# Fitting a minibinder to a DUF1488 protein

## The starting design and how it sits

We begin with a helical minibinder of 90 residues, resting against a DUF1488 domain-containing protein from Variovorax.

Starting binder: SFEEILKFLPEEGREKLRERMKNLDKLIEKSVELGFADAEGRKERAMRTMVEQLKKFLEEDQKKAVRLLEIIIDWDIDVLQYAIEEKKNQ

Target: MDFEGIYCFDTATVRFAIYPDGRDGARIIAQISEETLHDVFGTRNLGDRLLDTCKTHFVALSAAALRCHRANPKAPICLTIDDFSPRALPRSANDHDATSGAPVAA

Structure prediction before any mutation:
């Protein structure tokens, strides 16, 4: 499945589609800013080349967009850096207790 | 213009895009009535984005071109629909 996304120069954003139930299922549209792509993925790509960044990281983008969709199905999805943080995932919230900061000093 | 954009696309996709633009125009009109200041600006930006995307289309990619233009229009439809619905729930 080819990445379906557009770089919107007027807003410096990428708008893309995901199809969680396959091409014939529901289409979910999400937006992510150039700045957020830089902050989250560390890319140096600019403009249209951000589409390549989105292709490379599509699994993460799709997961974040799907989580936002499930949390509020009617709201437009504008991904921010917080949508990729460990606290955005239920598993990440539980992982705080499994810190490796234990004094294995031993 | 929008009709000039459609001339570069397969005929089967043109009507789909006309219907989406009609829907966007209705939502813009409603949003202006409700006082959302940027509603008309969204159409102008969408049109510029569609023109820019059209400059990048190759003839063999025309089916993909329709799907990409749908994403451009549908984003603004989704944003305006959500804003209108939030206003109603106040």
């Amino acid at each position: 499945m080819d990445f379906e996304g557009i770089y919107c120069f007027d807003t410096a954003t990428v708008r893309f589609a995901i199809y969680p139930d396959g091409r014939d299922g529901a289409r979910i549209i999400a937006q992510i800013s150039e700045e957020t792509l830089h902050d989250v993925f560390g890319t140096r790509n600019l403009g249209d080349r951000l589409l390549d960044t989105c292709k490379t990281h599509f699994v993460a983008l799709s997961a974040a967009a799907l989580r936002c969709h499930r949390a509020n199905p009617k709201a437009p999805i504008c991904l921010t850096i917080d949508d990729f943080s460990p606290r955005a995932l239920p598993r990440s919230a539980n992982d705080h207790d499994a810190t490796s900061g234990a004094p294995v000093a031993a | 213009s929008f009709e000039e954009i459609l001339k570069f696309l397969p005929e089967e996709g043109r009507e789909k895009l006309r219907e989406r633009m009609k829907n966007l125009d209705k939502l813009i009109e409603k949003s202006v009535e409700l006082g959302f200041a940027d509603a008309e600006g969204r159409k102008e930006r969408a049109m510029r984005t569609m023109v820019e995307q059209l400059k990048k289309f190759l003839e063999e990619d025309q089916k993909k071109a329709v799907r990409l233009l749908e994403i451009i229009i549908d984003w603004d439809i989704d944003v305006l629909q959500y804003a209108i619905e939030e206003k109603k729930n106040q």

Every structure here is computed, and each mutation's effect is inferred from the predicted interface rather than measured.

The binder's fourth helix lies across the target's strands. Its Leu68, Ile71 and Ile72 gather around target Ile6, its Trp75 spreads from target Arg15 and Ile29 to the loop around Pro76, and its Val79 and Tyr82 follow that loop. The third helix reaches target Phe9, Asp10 and Asp48.

A script chooses the mutations, all in the binder. Each mutant is built on, and compared with, the best design so far, which we call the baseline.

## The fourth helix and its charged border

Our first mutant combines p.Glu70Trp, p.Ile71Asp and p.Tyr82Thr. In the baseline, Glu70 forms a salt bridge with target Arg27, Ile71 nestles among target Glu4, Ile6, Arg15, Ala17 and Ile29, and Tyr82 covers target Lys74, Ala75 and Pro76. The affinity prediction is a decline from the baseline. The mutant cannot be placed reliably, so we have no new contacts to read. Burying a carboxylate at position 71 is one plausible cost.

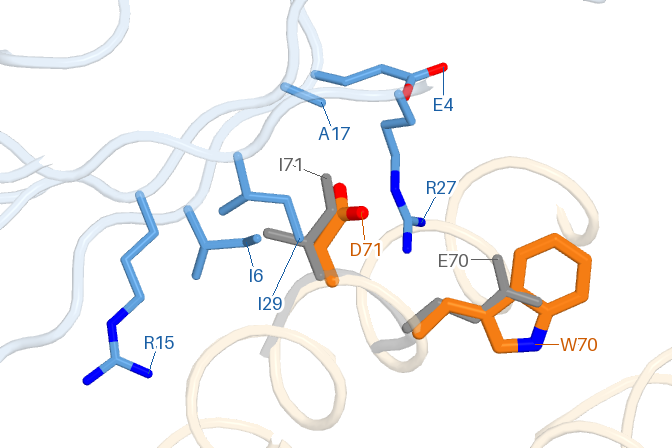
Mutations p.Ile71Asp and p.Glu70Trp are laid onto the earlier pose, with old side chains gray, new ones orange, and target residues, including Ile6, Ala17 and Arg27, blue. In every panel, a dashed line is a polar contact in that particular model; the text goes by what most predictions agree on, which may be fewer bonds.

Next come p.Arg45Asn, p.Arg67Met and p.Trp75Ile. Arg45 leans on target Asp10, Arg67 pairs with target Glu4, and Trp75 spans target Arg15, Ile29 to Gln31, and Pro76 to Cys78. Together, the mutations are predicted to weaken binding. No dependable pose emerges. Isoleucine probably cannot cover what a broad ring covers, although losing the arginines could matter too.

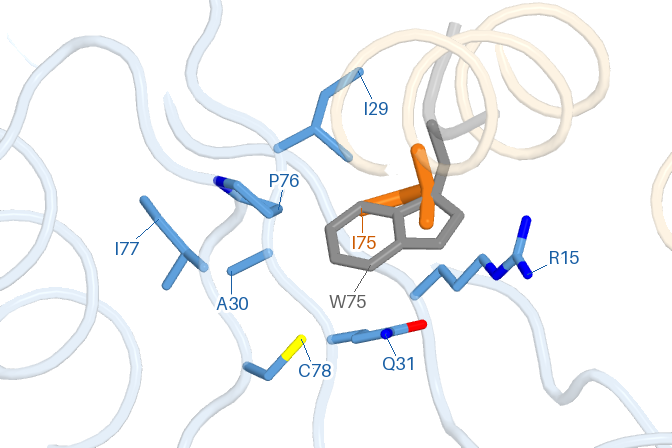
Here p.Trp75Ile appears among target Arg15, Ile29, Gln31 and Pro76.

Now take p.Arg48Glu, p.Arg67Lys and p.Tyr82Arg. The two arginines form salt bridges with target Asp10 and Glu4, respectively, while Tyr82 lies along the Pro76 loop. This combination appears detrimental to predicted binding. Its position is uncertain, but we can suspect repulsion, since it would put an acid near target Asp10 and a base near target Lys74.

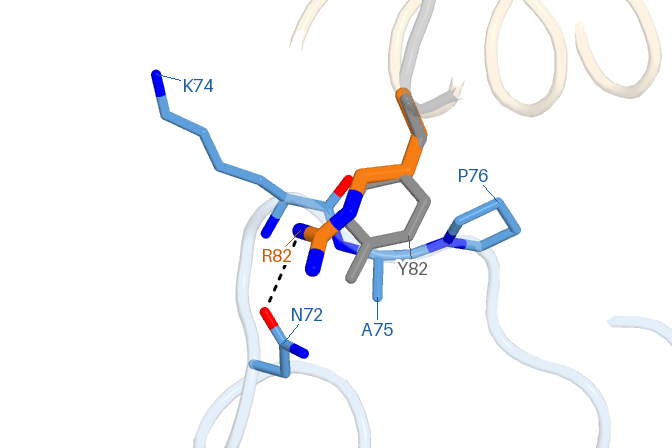
Mutation p.Tyr82Arg is drawn beside target Asn72, Lys74, Ala75 and Pro76.

Consider p.Arg20Trp, p.Tyr82Ile and p.Glu85Thr. Arg20, on the second helix, sits near the similarly charged target Arg27, Tyr82 covers the loop, and Glu85 has no lasting partner on the target. This mutant underperforms the baseline in modelled binding and has no trustworthy pose. Any relief from charge repulsion may be outweighed by losing the ring at 82.

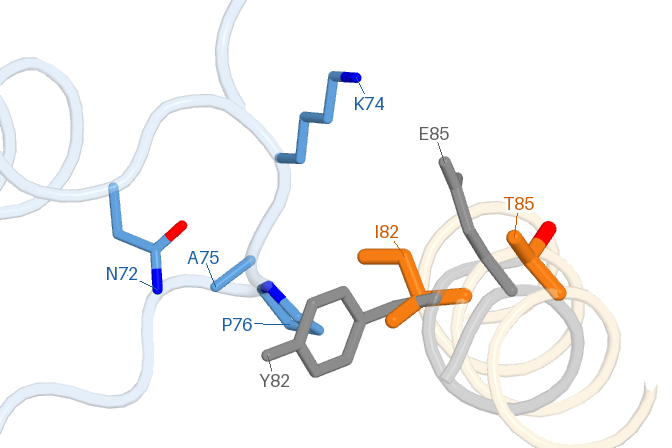
Mutations p.Tyr82Ile and p.Glu85Thr are shown with target Asn72, Lys74, Ala75 and Pro76.

## Between target Ile29 and Pro76

With p.Asp78Ile, we change a fourth-helix residue that only grazes target Ile29 and Pro76. The mutation seems to enhance predicted affinity. Ile78 settles against both residues, while binder Ile71 gives up its contact with Ile29. The likely reason for the gain is that a branched hydrocarbon suits these nonpolar neighbors better than a carboxylate, which prefers water. We carry Ile78 forward in the new baseline.

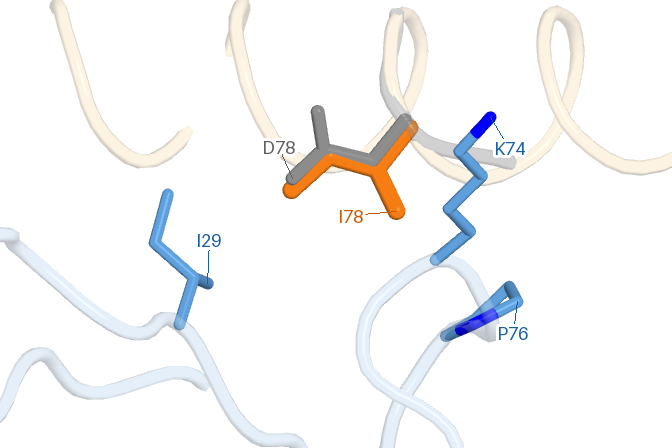
Here p.Asp78Ile is seen with target Ile29, Lys74 and Pro76.

To that baseline we add p.Leu68Ala, p.Trp75Tyr and p.Val79Asp. Leu68 rests on target Glu4, Gly5 and Ile6, Trp75 bridges strands and loop, and Val79 touches target Pro76. For computed affinity, the result is a decline. Without a reliable pose, we can only suggest that alanine leaves a gap, or that aspartate sits poorly against the proline ring.

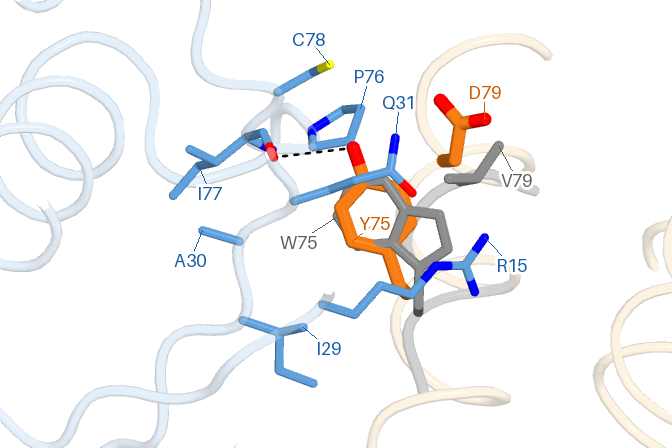
Mutations p.Trp75Tyr and p.Val79Asp appear with target Arg15, Ile29, Pro76 and Ile77.

Another mutant carries p.Gln53Leu, p.Ile71Tyr and p.Trp75Asn. Gln53, on the third helix, touches target Ile6. Ile71 now meets target Glu4, Arg15 and Ala17, and Trp75 retains its broad footprint. These mutations are predicted to weaken binding greatly, and the binder's placement is unresolved. Possibly tyrosine crowds one site while the small, polar asparagine underfills the next.

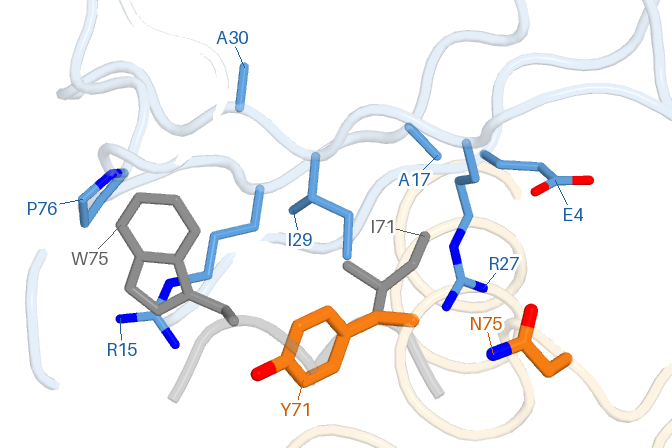
Mutations p.Trp75Asn and p.Ile71Tyr are laid onto the earlier pose, near target Arg15, Ala17, Ile29 and Pro76.

What about p.Trp75Tyr, p.Ile78Asp and p.Tyr82Glu? All three baseline residues touch target Pro76, and Trp75 and Ile78 also meet target Ile29. The set appears severely detrimental to modelled binding. We get no dependable pose, but two new acids along a largely nonpolar contact would probably be costly to strip of water.

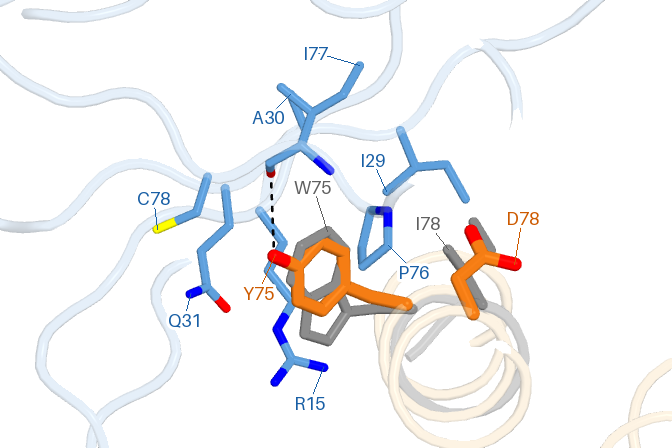
Here p.Trp75Tyr and p.Ile78Asp are drawn with target Arg15, Ile29, Gln31 and Pro76.

## Along the target's Lys74 to Ile77 loop

Now p.Tyr82Val acts alone, replacing the ring that covers target Lys74, Ala75 and Pro76. This binder falls short of the baseline in predicted binding. Val82 reaches only Pro76, which suggests that being hydrophobic is not enough here: the side chain also needs to extend along the loop.

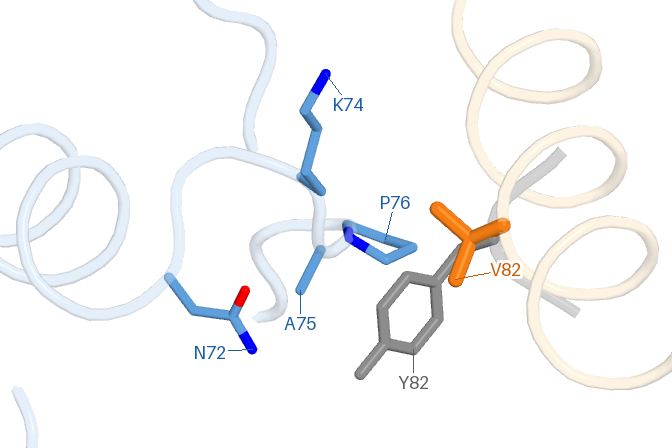
Mutation p.Tyr82Val is shown beside target Asn72, Lys74, Ala75 and Pro76.

We turn to p.Gln62Pro, p.Trp75Tyr and p.Tyr82Phe. Gln62, early in the fourth helix, makes no persistent target contact. Trp75 stretches from target Arg15 and Ile29 to Cys78, and Tyr82 covers target Lys74 to Pro76. The trio seems to enhance predicted affinity greatly, and all three mutations enter the baseline.

Tyr75 keeps the tryptophan's partners except Cys78 and adds a hydrogen bond to the backbone of target Ile77. Phe82 preserves the loop contacts. Elsewhere, binder Gln53 gains a hydrogen bond to target Asp48 and binder Phe57 meets target Ile6, although binder Arg42 approaches the positive target Arg15 and Ile78 loses target Ile29.

Tyrosine may anchor the loop, and proline may steady the start of the helix, but we cannot divide the credit. Remember that Tyr75 also occurs in two mutants that fare worse, so its company evidently matters.

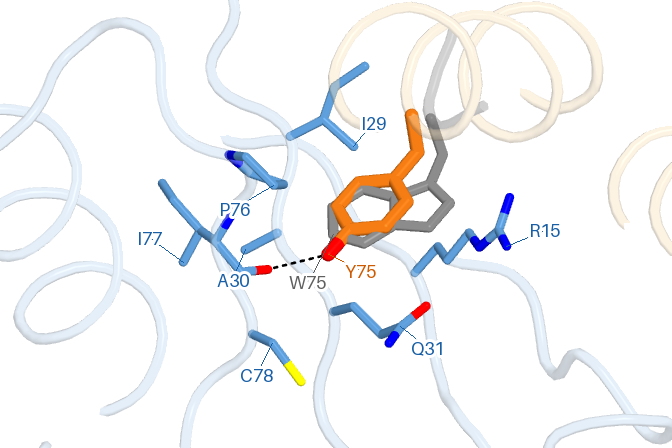
Here p.Trp75Tyr sits among target Arg15, Ile29, Gln31, Pro76 and Ile77.

Next, p.Phe82Lys replaces the phenyl ring lying on target Lys74, Ala75 and Pro76. The affinity prediction is a drop from the baseline. Lys82 keeps Ala75 and Pro76 but loses Lys74, perhaps because a flexible, positive chain avoids another lysine. Farther away, target Ile6 loses binder Leu68 and Ile71 and gains Thr49, hinting at a shift in the binder's seating.

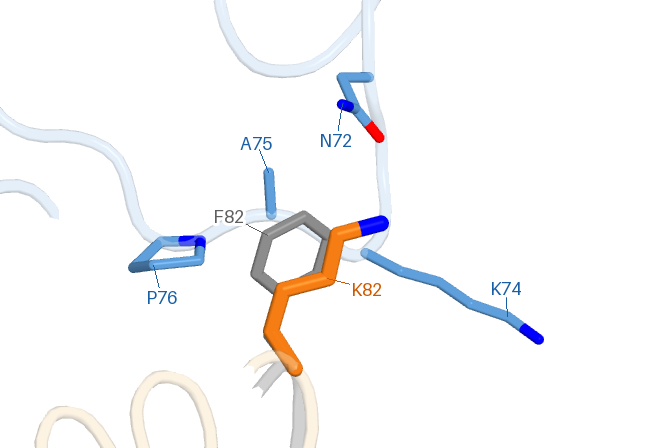
Mutation p.Phe82Lys appears with target Asn72, Lys74, Ala75 and Pro76.

## Around target Ile6 and Asp10

Here we have p.Gln53Ile, p.Leu68Ile and p.Ile71Tyr. Gln53 touches target Ile6 and hydrogen-bonds to Asp48, Leu68 covers target Glu4 to Ile6, and Ile71 meets target Glu4, Ile6, Arg15 and Ala17. The combination is expected to weaken binding.

Ile53 and Ile68 each retain only Ile6. Tyr71 hydrogen-bonds to the backbone of target Glu4 and lies against Phe16, Ala17, Arg27 and Ile29. Among other shifts, binder Lys64 loses its hydrogen bond to the backbone of target Phe3. The new contacts apparently do not repay the disturbed fit.

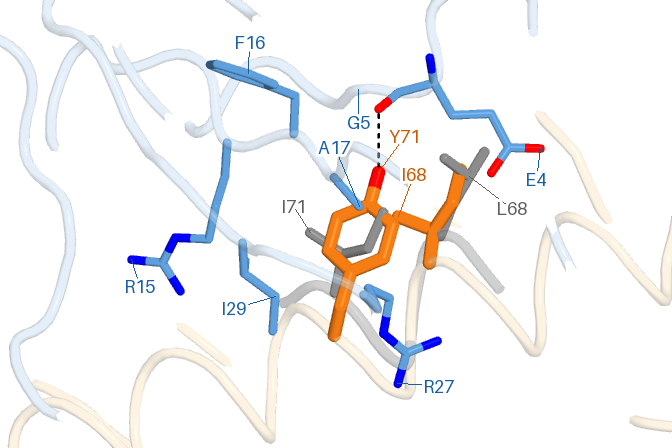
Mutations p.Ile71Tyr and p.Leu68Ile are drawn with target Glu4, Gly5, Phe16, Ala17 and Ile29.

Now consider p.Arg48Glu, p.Gln53Glu and p.Ile78Glu. Arg48 pairs with target Asp10, Gln53 contacts target Ile6 and Asp48, and Ile78 rests on target Pro76. These changes appear detrimental to computed binding. Glu48 loses the salt bridge, Glu53 keeps Ile6 without the hydrogen bond, and Glu78 merely brushes Ile29 and Pro76. Binder Glu70 also parts from target Arg27. Each new acid plausibly meets an unsuitable partner, either another acid or a nonpolar patch.

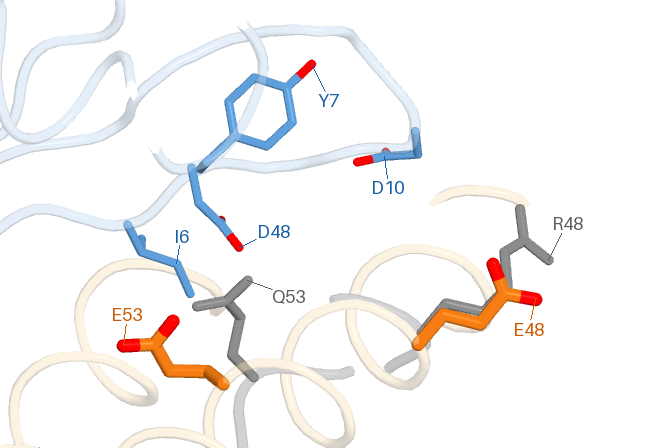
Here p.Gln53Glu and p.Arg48Glu are shown with target Ile6, Tyr7, Asp10 and Asp48.

## Target Arg15 and the neighboring loop

This mutant combines p.Arg48Lys, p.Asp76Ser and p.Phe82Arg. Binder Arg48 and Asp76 form salt bridges with target Asp10 and Arg15, respectively, and Phe82 covers the loop. The resulting binder falls far below the baseline in predicted binding. Lys48 preserves its bridge, but Ser76 scarcely reaches Arg15 and Arg82 loses target Lys74. Binder Leu68 and Ile71 also leave target Ile6. Losing a charge pair along with the ring may explain the size of the drop.

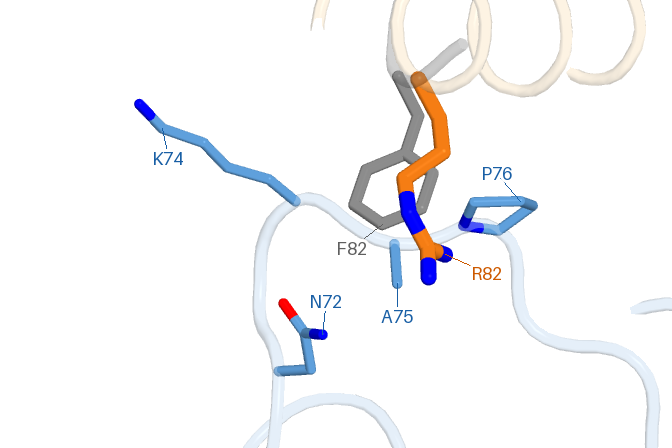
Mutation p.Phe82Arg is seen beside target Asn72, Lys74, Ala75 and Pro76.

With p.Phe82Tyr, we restore a hydroxyl to the ring on target Lys74, Ala75 and Pro76. This seems to leave predicted affinity about the same, and the baseline keeps Phe82. Tyr82 holds the same loop contacts and adds a hydrogen bond to target Asn72, which may simply replace one with water. The ring seems to be what counts, so the earlier large gain probably owes more to Tyr75, Pro62 or both.

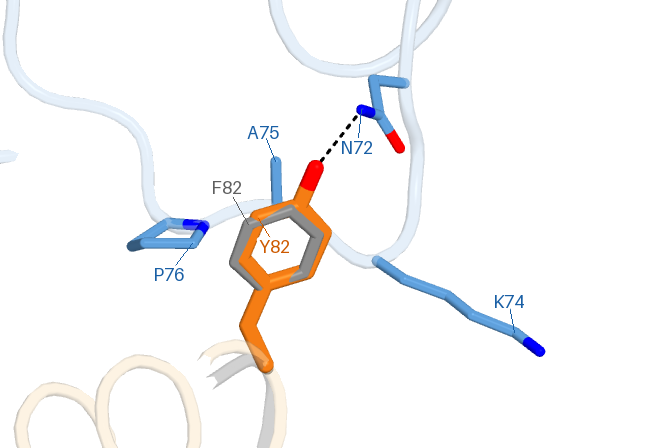
Here p.Phe82Tyr is drawn with target Asn72, Lys74, Ala75 and Pro76.

Take p.Ile71Leu, p.Asp74Phe and p.Tyr75Gln. Ile71 meets target Glu4, Ile6, Arg15 and Ala17, Asp74 pairs with target Arg27, and Tyr75 links the strands to target Pro76 and Ile77. The affinity prediction is a steep decline. Leu71 shifts to target Glu4, Gly5, Phe16 and Ile29, while Phe74 trades the salt bridge for contact with Ile29. Gln75 keeps Arg15 and Ile29 and hydrogen-bonds to target Gln31, but releases the loop. All three changes could contribute.

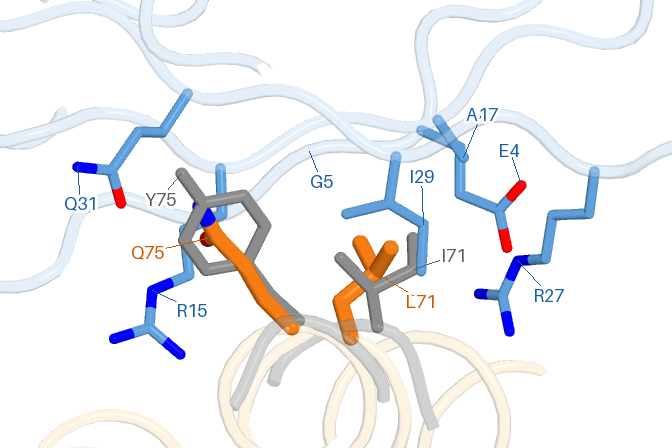
Mutations p.Ile71Leu and p.Tyr75Gln appear among target Glu4, Arg15, Ala17, Ile29 and Gln31.

## The whole interface

The best design overall carries p.Gln62Pro, p.Trp75Tyr, p.Asp78Ile and p.Tyr82Phe. It has a confidently modelled interface and is predicted to bind far better than the starting design.

Final binder: SFEEILKFLPEEGREKLRERMKNLDKLIEKSVELGFADAEGRKERAMRTMVEQLKKFLEEDPKKAVRLLEIIIDYDIIVLQFAIEEKKNQ

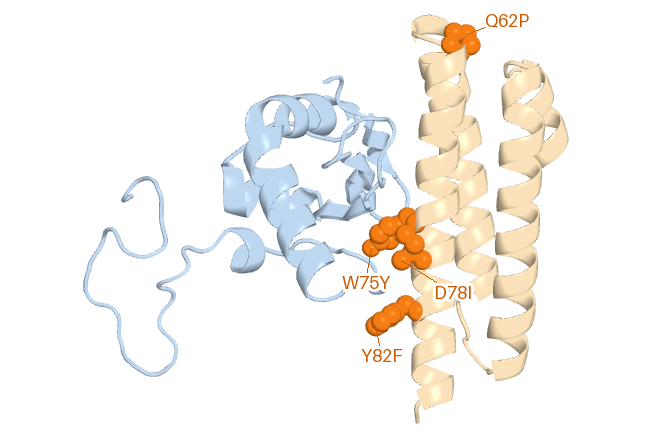
The final complex shows the target in pale blue and the binder in pale orange, with side chains that differ from the start as orange spheres.

So what does this target want? The predictions favor a helix with a nonpolar face running from the target's strands to its Pro76 loop. The clearest evidence, from single mutations, supports isoleucine over aspartate at binder position 78 and an aromatic ring, phenylalanine or tyrosine, at 82.

The combined mutations suggest the rest. Position 75 suits a ring that spans strands and loop, with tyrosine also bonding to the target backbone, while Leu68 and Ile71 fit around target Ile6. At the border, the favored design pairs binder Arg48 with target Asp10, Gln53 with target Asp48, Glu70 and Asp74 with target Arg27, and Asp76 with target Arg15. Pro62 belongs to that design too, though its own contribution is unknown.

The predictions disfavor short or charged side chains at 82, and combinations that remove the ring at 75, reshape 68 or 71, or put acids against the target's nonpolar patches or its aspartates.